The target is an Ig-like domain-containing protein from Rhabditida.

Target sequence: MEDGSSPSRRPYIRLTSFLNNVTKNAGDEVRFKCEAAGNPLPLQFSWLKNHAPVEKNRKTKIKNREYWSRLVITDLEVLDSGYYQCVVSNSFASVNTTAVLRN

Starting minibinder: QNLGYNINIQPVGSDGSTVIGASFTKEQLLKLLKIDAKDLSKKEVIKAAKKVFEDLGAEVIAKYVEDNDVYQVMITVDENTKKKVLKYLKQ

Structure prediction before any mutation:
């Protein structure tokens, strides 16, 4: 039992949104948003494409906030197709959501 | 089984709860909820979806996702309600 006087608040991490599979045309843009709740804070967000970190560049932008992250890819090309994953973690655990982008 | 929509299941913490997520077009969701009317607003669709799953004994977050033109439902269940919710989603 923790300290033996009262129960501790249990740690957790949970997605409150998830990624959707999308089909897009060349030249379009895609927006992926990943939302979560959890304790302890902070929550850390990571984006993967085909199991490797997504490259940040002029066409690929990531915005991170306390409880969500957004990945935007503009000017889509066939090579942007793939499996995209958001991984959310804290010191307790991690959760993830994955979707397919087809161009 | 081809449901026309995806189901995602994630455990949460050590409290025994599970989150079941699913995304639907308006037409898919209204069909699942057995609603014939097609003139419902986004708020009305969300309210109907929440009511159905809350009546099964679950906690529900429902939202409309503009970027994909879909409704997402995140359903937090315990062991008692998990089968009911999954059965409903797979009908």
């Amino acid at each position: 039992m923790e300290d033996g006087s009262s129960p501790s608040r249990r740690p957790y991490i949970r997605l409150t949104s998830f990624l959707n599979n999308v089909t897009k045309n060349a030249g379009d843009e895609v927006r992926f948003k990943c939302e979560a709740a959890g304790n302890p804070l902070p929550l850390q967000f990571s984006w993967l494409k085909n199991h490797a970190p997504v490259e940040k560049n002029r066409k690929t932008k990531i915005k991170n906030r306390e409880y969500w992250s957004r990945l935007v890819i503009t000017d889509l090309e066939v090579l942007d197709s793939g499996y995209y994953q958001c991984v959310v973690s804290n010191s307790f655990a991690s959760v993830n959501t994955t979707a397919v982008l087809r161009n | 089984q081809n449901l026309g929509y995806n189901i995602n299941i994630q455990p949460v913490g050590s409290d025994g709860s599970t989150v079941i997520g699913a995304s639907f077009t308006k037409e898919q969701l209204l069909k699942l909820l057995k609603i014939d009317a097609k003139d419902l607003s986004k708020k009305e669709v969300i309210k109907a979806a929440k009511k159905v799953f809350e009546d099964l004994g679950a906690e529900v977050i429902a939202k409309y996702v503009e970027d994909n033109d879909v409704y997402q439902v995140m359903i937090t269940v315990d062991e008692n309600t998990k089968k009911k919710v999954l059965k409903y989603l797979k009908q």

All structures and outcomes here are computed predictions, and none has been tested by experiment.

The first candidate carries V12L+G13I in a binder loop, and predicted affinity rises. V12 rests against target R14, whereas L12 lies against target L15 and forms a main-chain hydrogen bond with it. The new isoleucine takes over the contact with R14, and binder Q10 gains a hydrogen bond to target T97. The loop appears better seated, though neither mutation can be credited alone. This candidate becomes the template, the design on which further mutations are made.

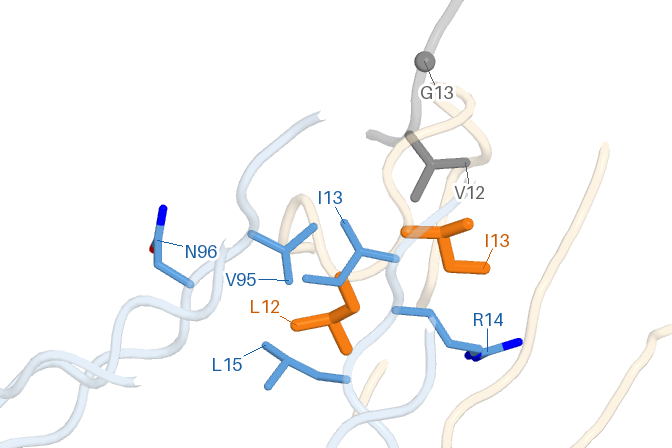
V12L+G13I near target R14 and L15, with old side chains gray, new ones orange and target residues blue. Each close-up shows one of several predicted models, with close polar atoms joined by dashes; the discussion ignores those that don't recur across predictions.

With I13A in the binder, predicted affinity falls. Alanine still touches target R14, but its methyl group probably covers less of the arginine's long aliphatic stem than isoleucine does. The template keeps isoleucine.

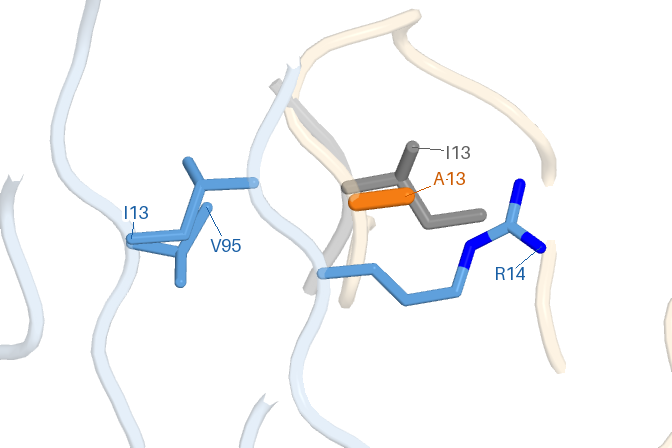
I13A beside target I13, R14 and V95.

L12R+E59D is strongly disfavored by the calculation, which finds no reliable binding arrangement. Binder E59 has no stable contact with the target, while L12 holds target L15. Replacing that leucine with a positive charge near target R14 is the likelier cause, although the pair is not separated.

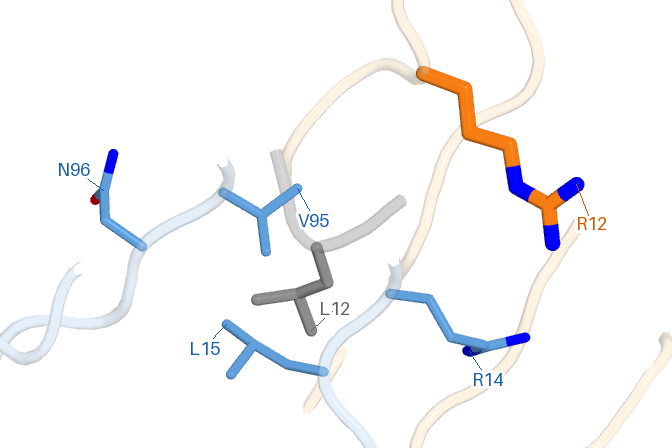
L12R near target R14, L15, V95 and N96.

A22W, in the binder's second strand, leaves predicted affinity essentially unchanged. Tryptophan only grazes target F18, just as alanine does. Polar contacts shift elsewhere, with binder D67, N68 and T76 engaging target R31, N20 and R14 while binder Q10 releases T97. The mutation is not retained.

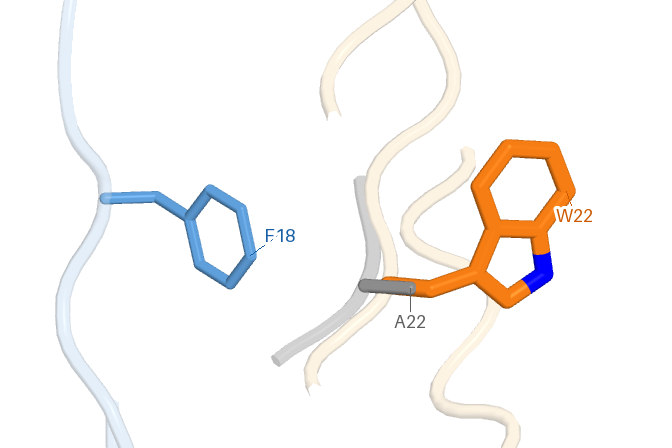
A22W beside target F18.

With G21K, on the same strand, the modelled interface improves greatly. Glycine hardly reaches target F18, but lysine lies against it. Its methylene chain can cover an aromatic ring, and a residue with a side chain may also steady the strand better than glycine. The gain comes despite losing the hydrogen bond from binder Q10 to target T97, and the candidate becomes the template.

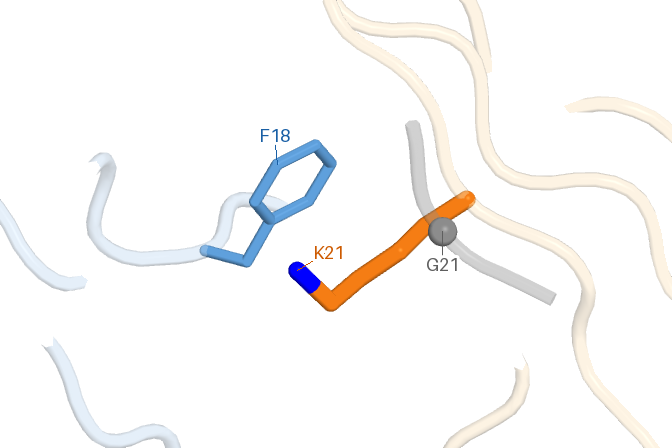
G21K beside target F18.

Predicted affinity is far lower for K63S+N68L, and the model cannot place the binder with confidence. Binder K63, in the third strand, forms a salt bridge with target E35 and a hydrogen bond to the backbone of target T16. Serine has neither the charge nor the reach for this role. Since N68, in a loop, only brushes target N20 and V22, the lost lysine is the more probable cause.

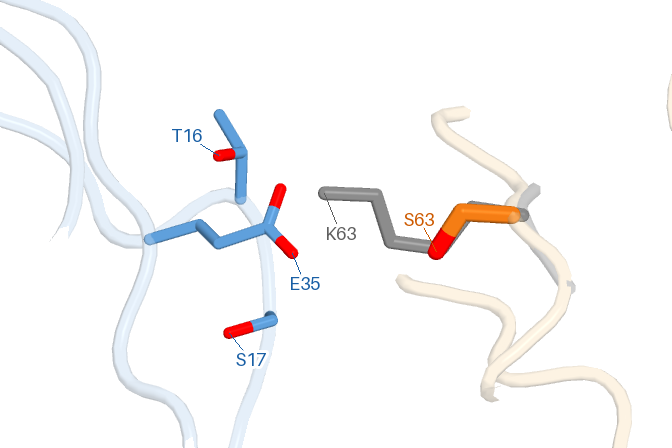
K63S near target T16, S17 and E35.

The modelled interface deteriorates with K21Y+M74S. Tyrosine keeps the contact with target F18, and both new residues hydrogen-bond to the backbone of target L15. However, serine gives up the packing of M74, in the fourth strand, across target T16, S17 and F18. The binder shifts, and its L12 and I13 lose their hold on target L15 and R14. The new hydrogen bonds apparently do not repay these losses, so the template stands.

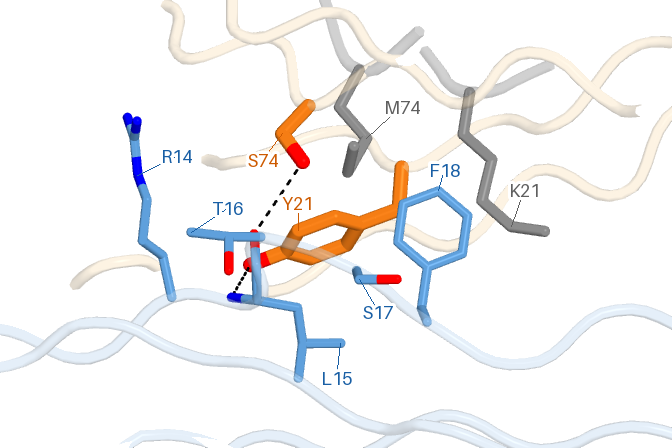
K21Y+M74S along the target stretch from R14 to F18.

A22S+Q72M lowers predicted affinity sharply and yields no dependable model of the complex. Binder A22 is marginal to the interface, but Q72, in the fourth strand, lies against target S17 and F18 and hydrogen-bonds to the F18 backbone. Methionine is similar in length but lacks the amide, which suggests that packing alone is insufficient here.

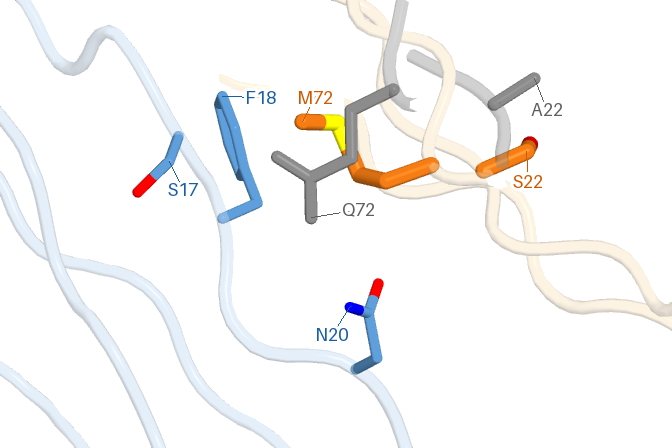
A22S+Q72M near target S17, F18 and N20.

N6S+V65Q is favored by the calculation. Binder position 6 makes no lasting contact with either residue. On the third strand, glutamine reaches just to target S17, K33 and E35, which valine does not, and binder K63 gains a hydrogen bond to target T16. A polar side chain plausibly suits this polar patch, but such light contacts explain the gain only in part. Both mutations enter the template.

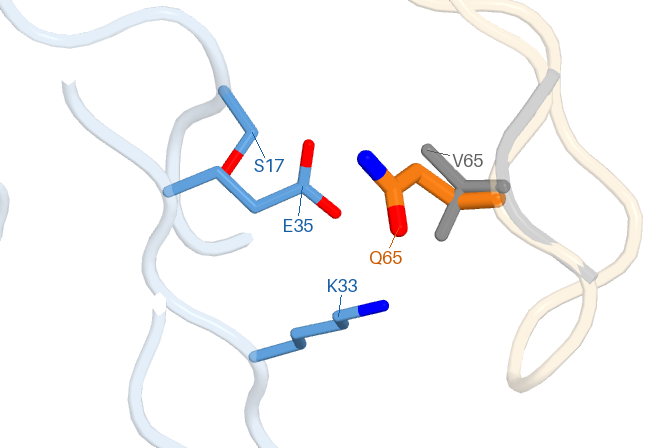
V65Q near target S17, K33 and E35.

With I13T+S14K, predicted affinity drops steeply. In the template, binder I13 rests on target R14, and binder S14 pairs with the backbone of target I13. Neither replacement keeps a steady contact, and binder L12 also lets go of target L15. The loop seems to work as a unit, perhaps upset by a smaller residue at 13, a positive charge at 14, or both.

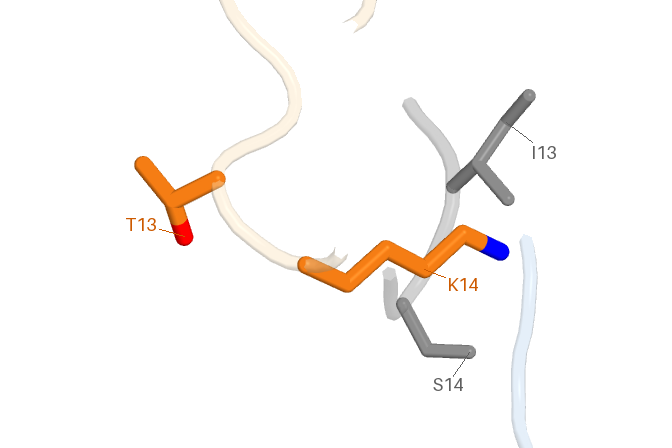
I13T+S14K on the binder, with no target residue close enough to be drawn.

Q72F is heavily disfavored by the calculation, and no credible docking remains. In this template the glutamine lies on target F18 and hydrogen-bonds to both its backbone and target N20. Phenylalanine cannot form those bonds and may also crowd the site. As a single mutation, it shows directly how sensitive position 72 is.

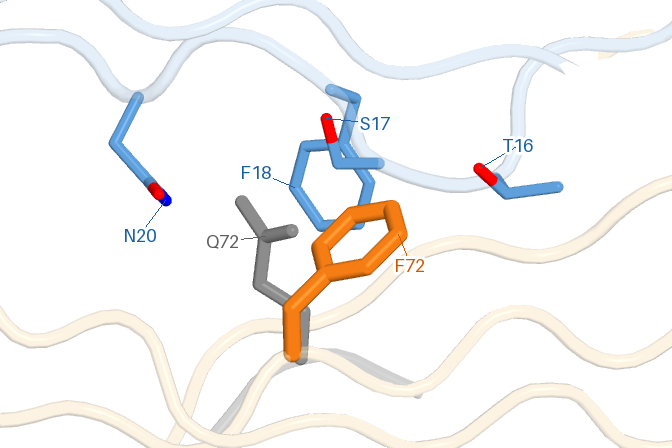
Q72F near target T16, S17, F18 and N20.

When A22W is made on the current template, predicted affinity is lower. Both residues again only skim target F18, so the contacts do not explain the decline. The same mutation was neutral before G21K and N6S+V65Q, so its effect may depend on the surrounding sequence. Alanine stays.

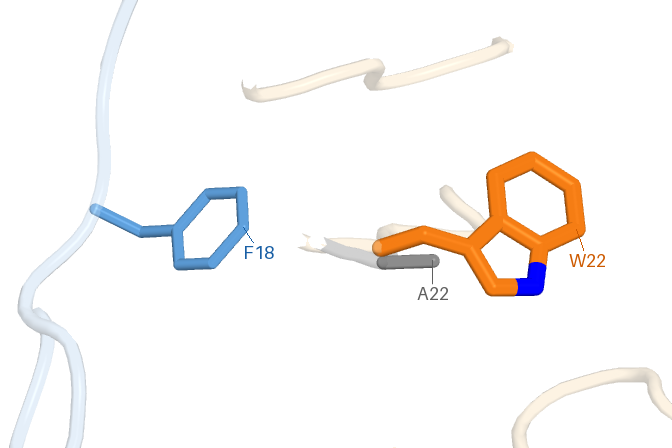
A22W next to target F18.

The modelled interface deteriorates severely with A22F+V70N, leaving the binder's placement uncertain. Binder A22 and V70 only lightly touch target F18 and N20, respectively, so lost contacts offer little explanation. Both sit in strands, and added bulk or the loss of a strand-favoring valine may disturb the binder's own sheet.

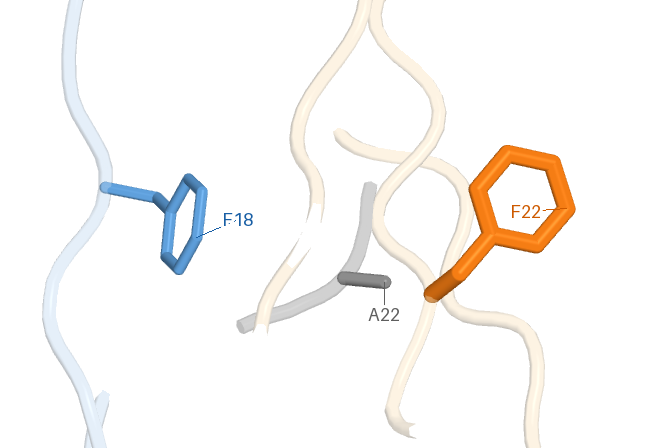
A22F beside target F18.

For K63R+Q72E, predicted affinity is much lower, with no trustworthy bound structure. Arginine keeps the positive charge but may not reproduce the fit of lysine against target T16 and E35. Glutamate keeps the shape of glutamine but loses the hydrogen-bond donor that probably serves target F18 or N20. Either conservative-looking change could be responsible.

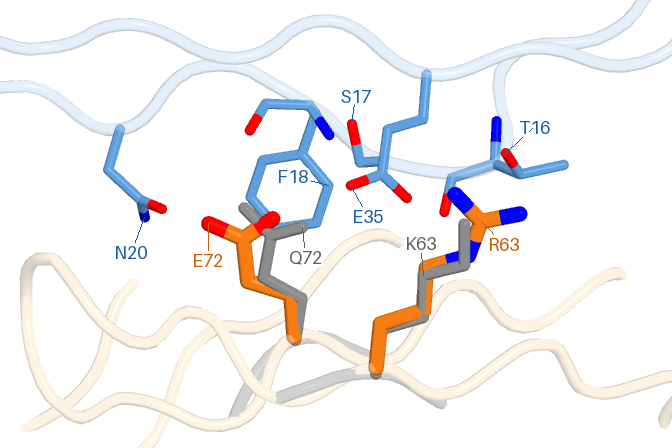
K63R+Q72E near target T16, F18, N20 and E35.

I61D+T76E causes a large fall in predicted affinity, and the model settles on no convincing complex. Binder I61, in the third strand, rests on target T16, while T76, in the fourth, just reaches target R14. Glutamate might be expected to attract that arginine, but aspartate removes a hydrophobic contact, and two new acids on neighboring strands may destabilize the sheet.

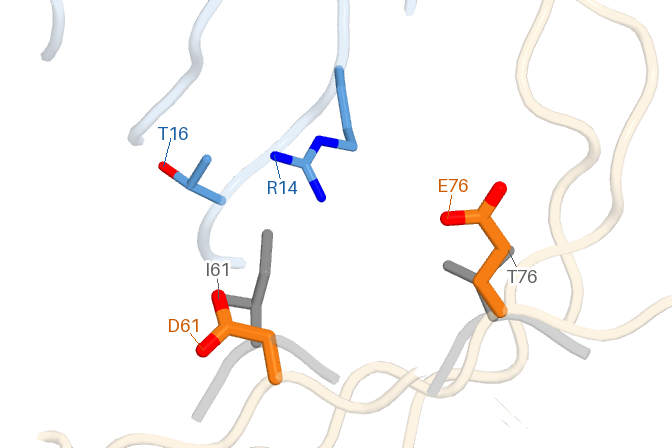
I61D+T76E near target R14 and T16.

L12D+K21M is disfavored by the calculation. Methionine preserves the packing on target F18, and aspartate forms a salt bridge with target R14. Yet the hold of L12 on target L15 is gone, as are the contacts of binder I13 and S14. Despite gains elsewhere, including a hydrogen bond from binder Q65 to target E35, the salt bridge seems a poor exchange for a seated loop. The template is unchanged.

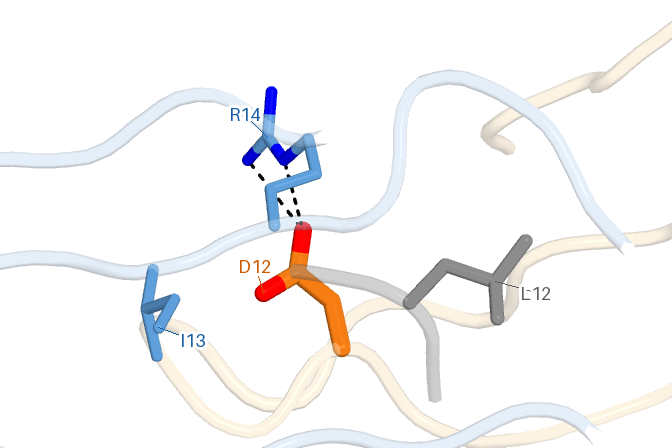
L12D near target I13 and R14.

With Q10R+I13F, predicted affinity is far lower, and the binder has no well-defined position. Binder Q10, in the first strand, has no steady contact in this template, while binder I13 lies against target R14. Phenylalanine may fit poorly there, or the added arginine may be repelled by R14, and the pair does not distinguish these possibilities.

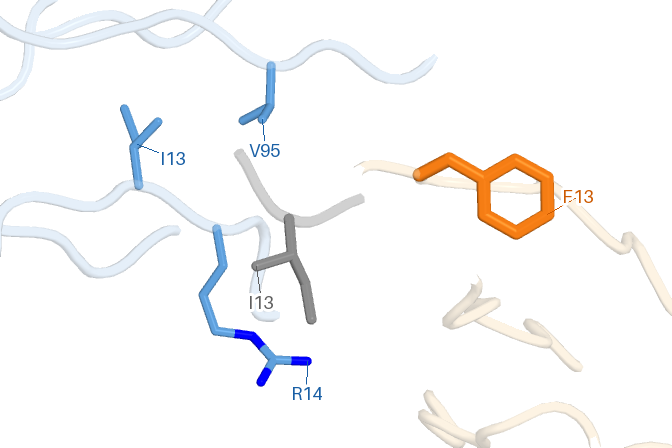
I13F near target I13, R14 and V95.

The best design overall carries N6S+V12L+G13I+G21K+V65Q. Its predicted affinity is far higher than that of the starting binder, and its interface is modelled with confidence.

Final sequence: QNLGYSINIQPLISDGSTVIKASFTKEQLLKLLKIDAKDLSKKEVIKAAKKVFEDLGAEVIAKYQEDNDVYQVMITVDENTKKKVLKYLKQ

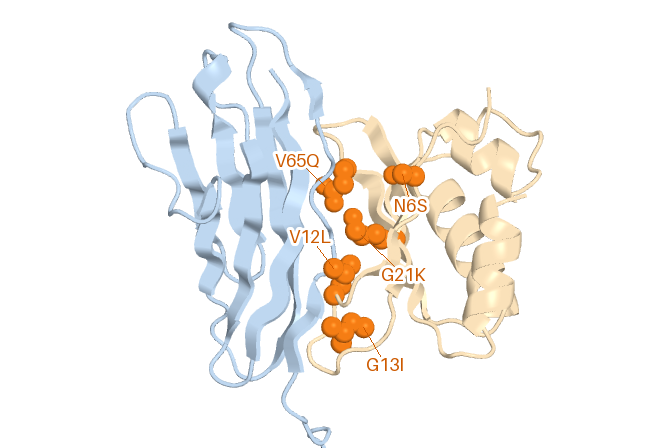
The final complex, with the target pale blue, the binder pale orange and side chains that differ from the start as orange spheres.

The predictions favor a binder that follows the target from I13 to N20, gripping its strand with a loop and covering the adjoining target loop with a sheet. In the binder loop, they favor aliphatic residues at 12 and 13, leucine against target L15 and isoleucine against R14, with S14 pairing with the target backbone. On the sheet, they favor a long side chain at 21 against target F18, with lysine the best supported, and hydrophobic I61 and M74 over the stretch from T16 to F18.

The favored polar anchors are lysine at 63, for target T16 and E35, and glutamine at 72, for the F18 backbone and N20. Glutamine at 65 appears to suit the polar patch near E35. Binder S23 also hydrogen-bonds to target N20, and D67 forms salt bridges with target R31 and R70, though neither position is varied.

The predictions argue against shrinking binder I13 or replacing Q72, and bulk at 22 brings no benefit. On the weaker evidence of paired mutations, they also discourage charges at 12, 14 or 61, an aromatic ring at 13, and replacing K63 or shortening M74. Above all, they favor keeping the loop seated over adding an isolated hydrogen bond or salt bridge.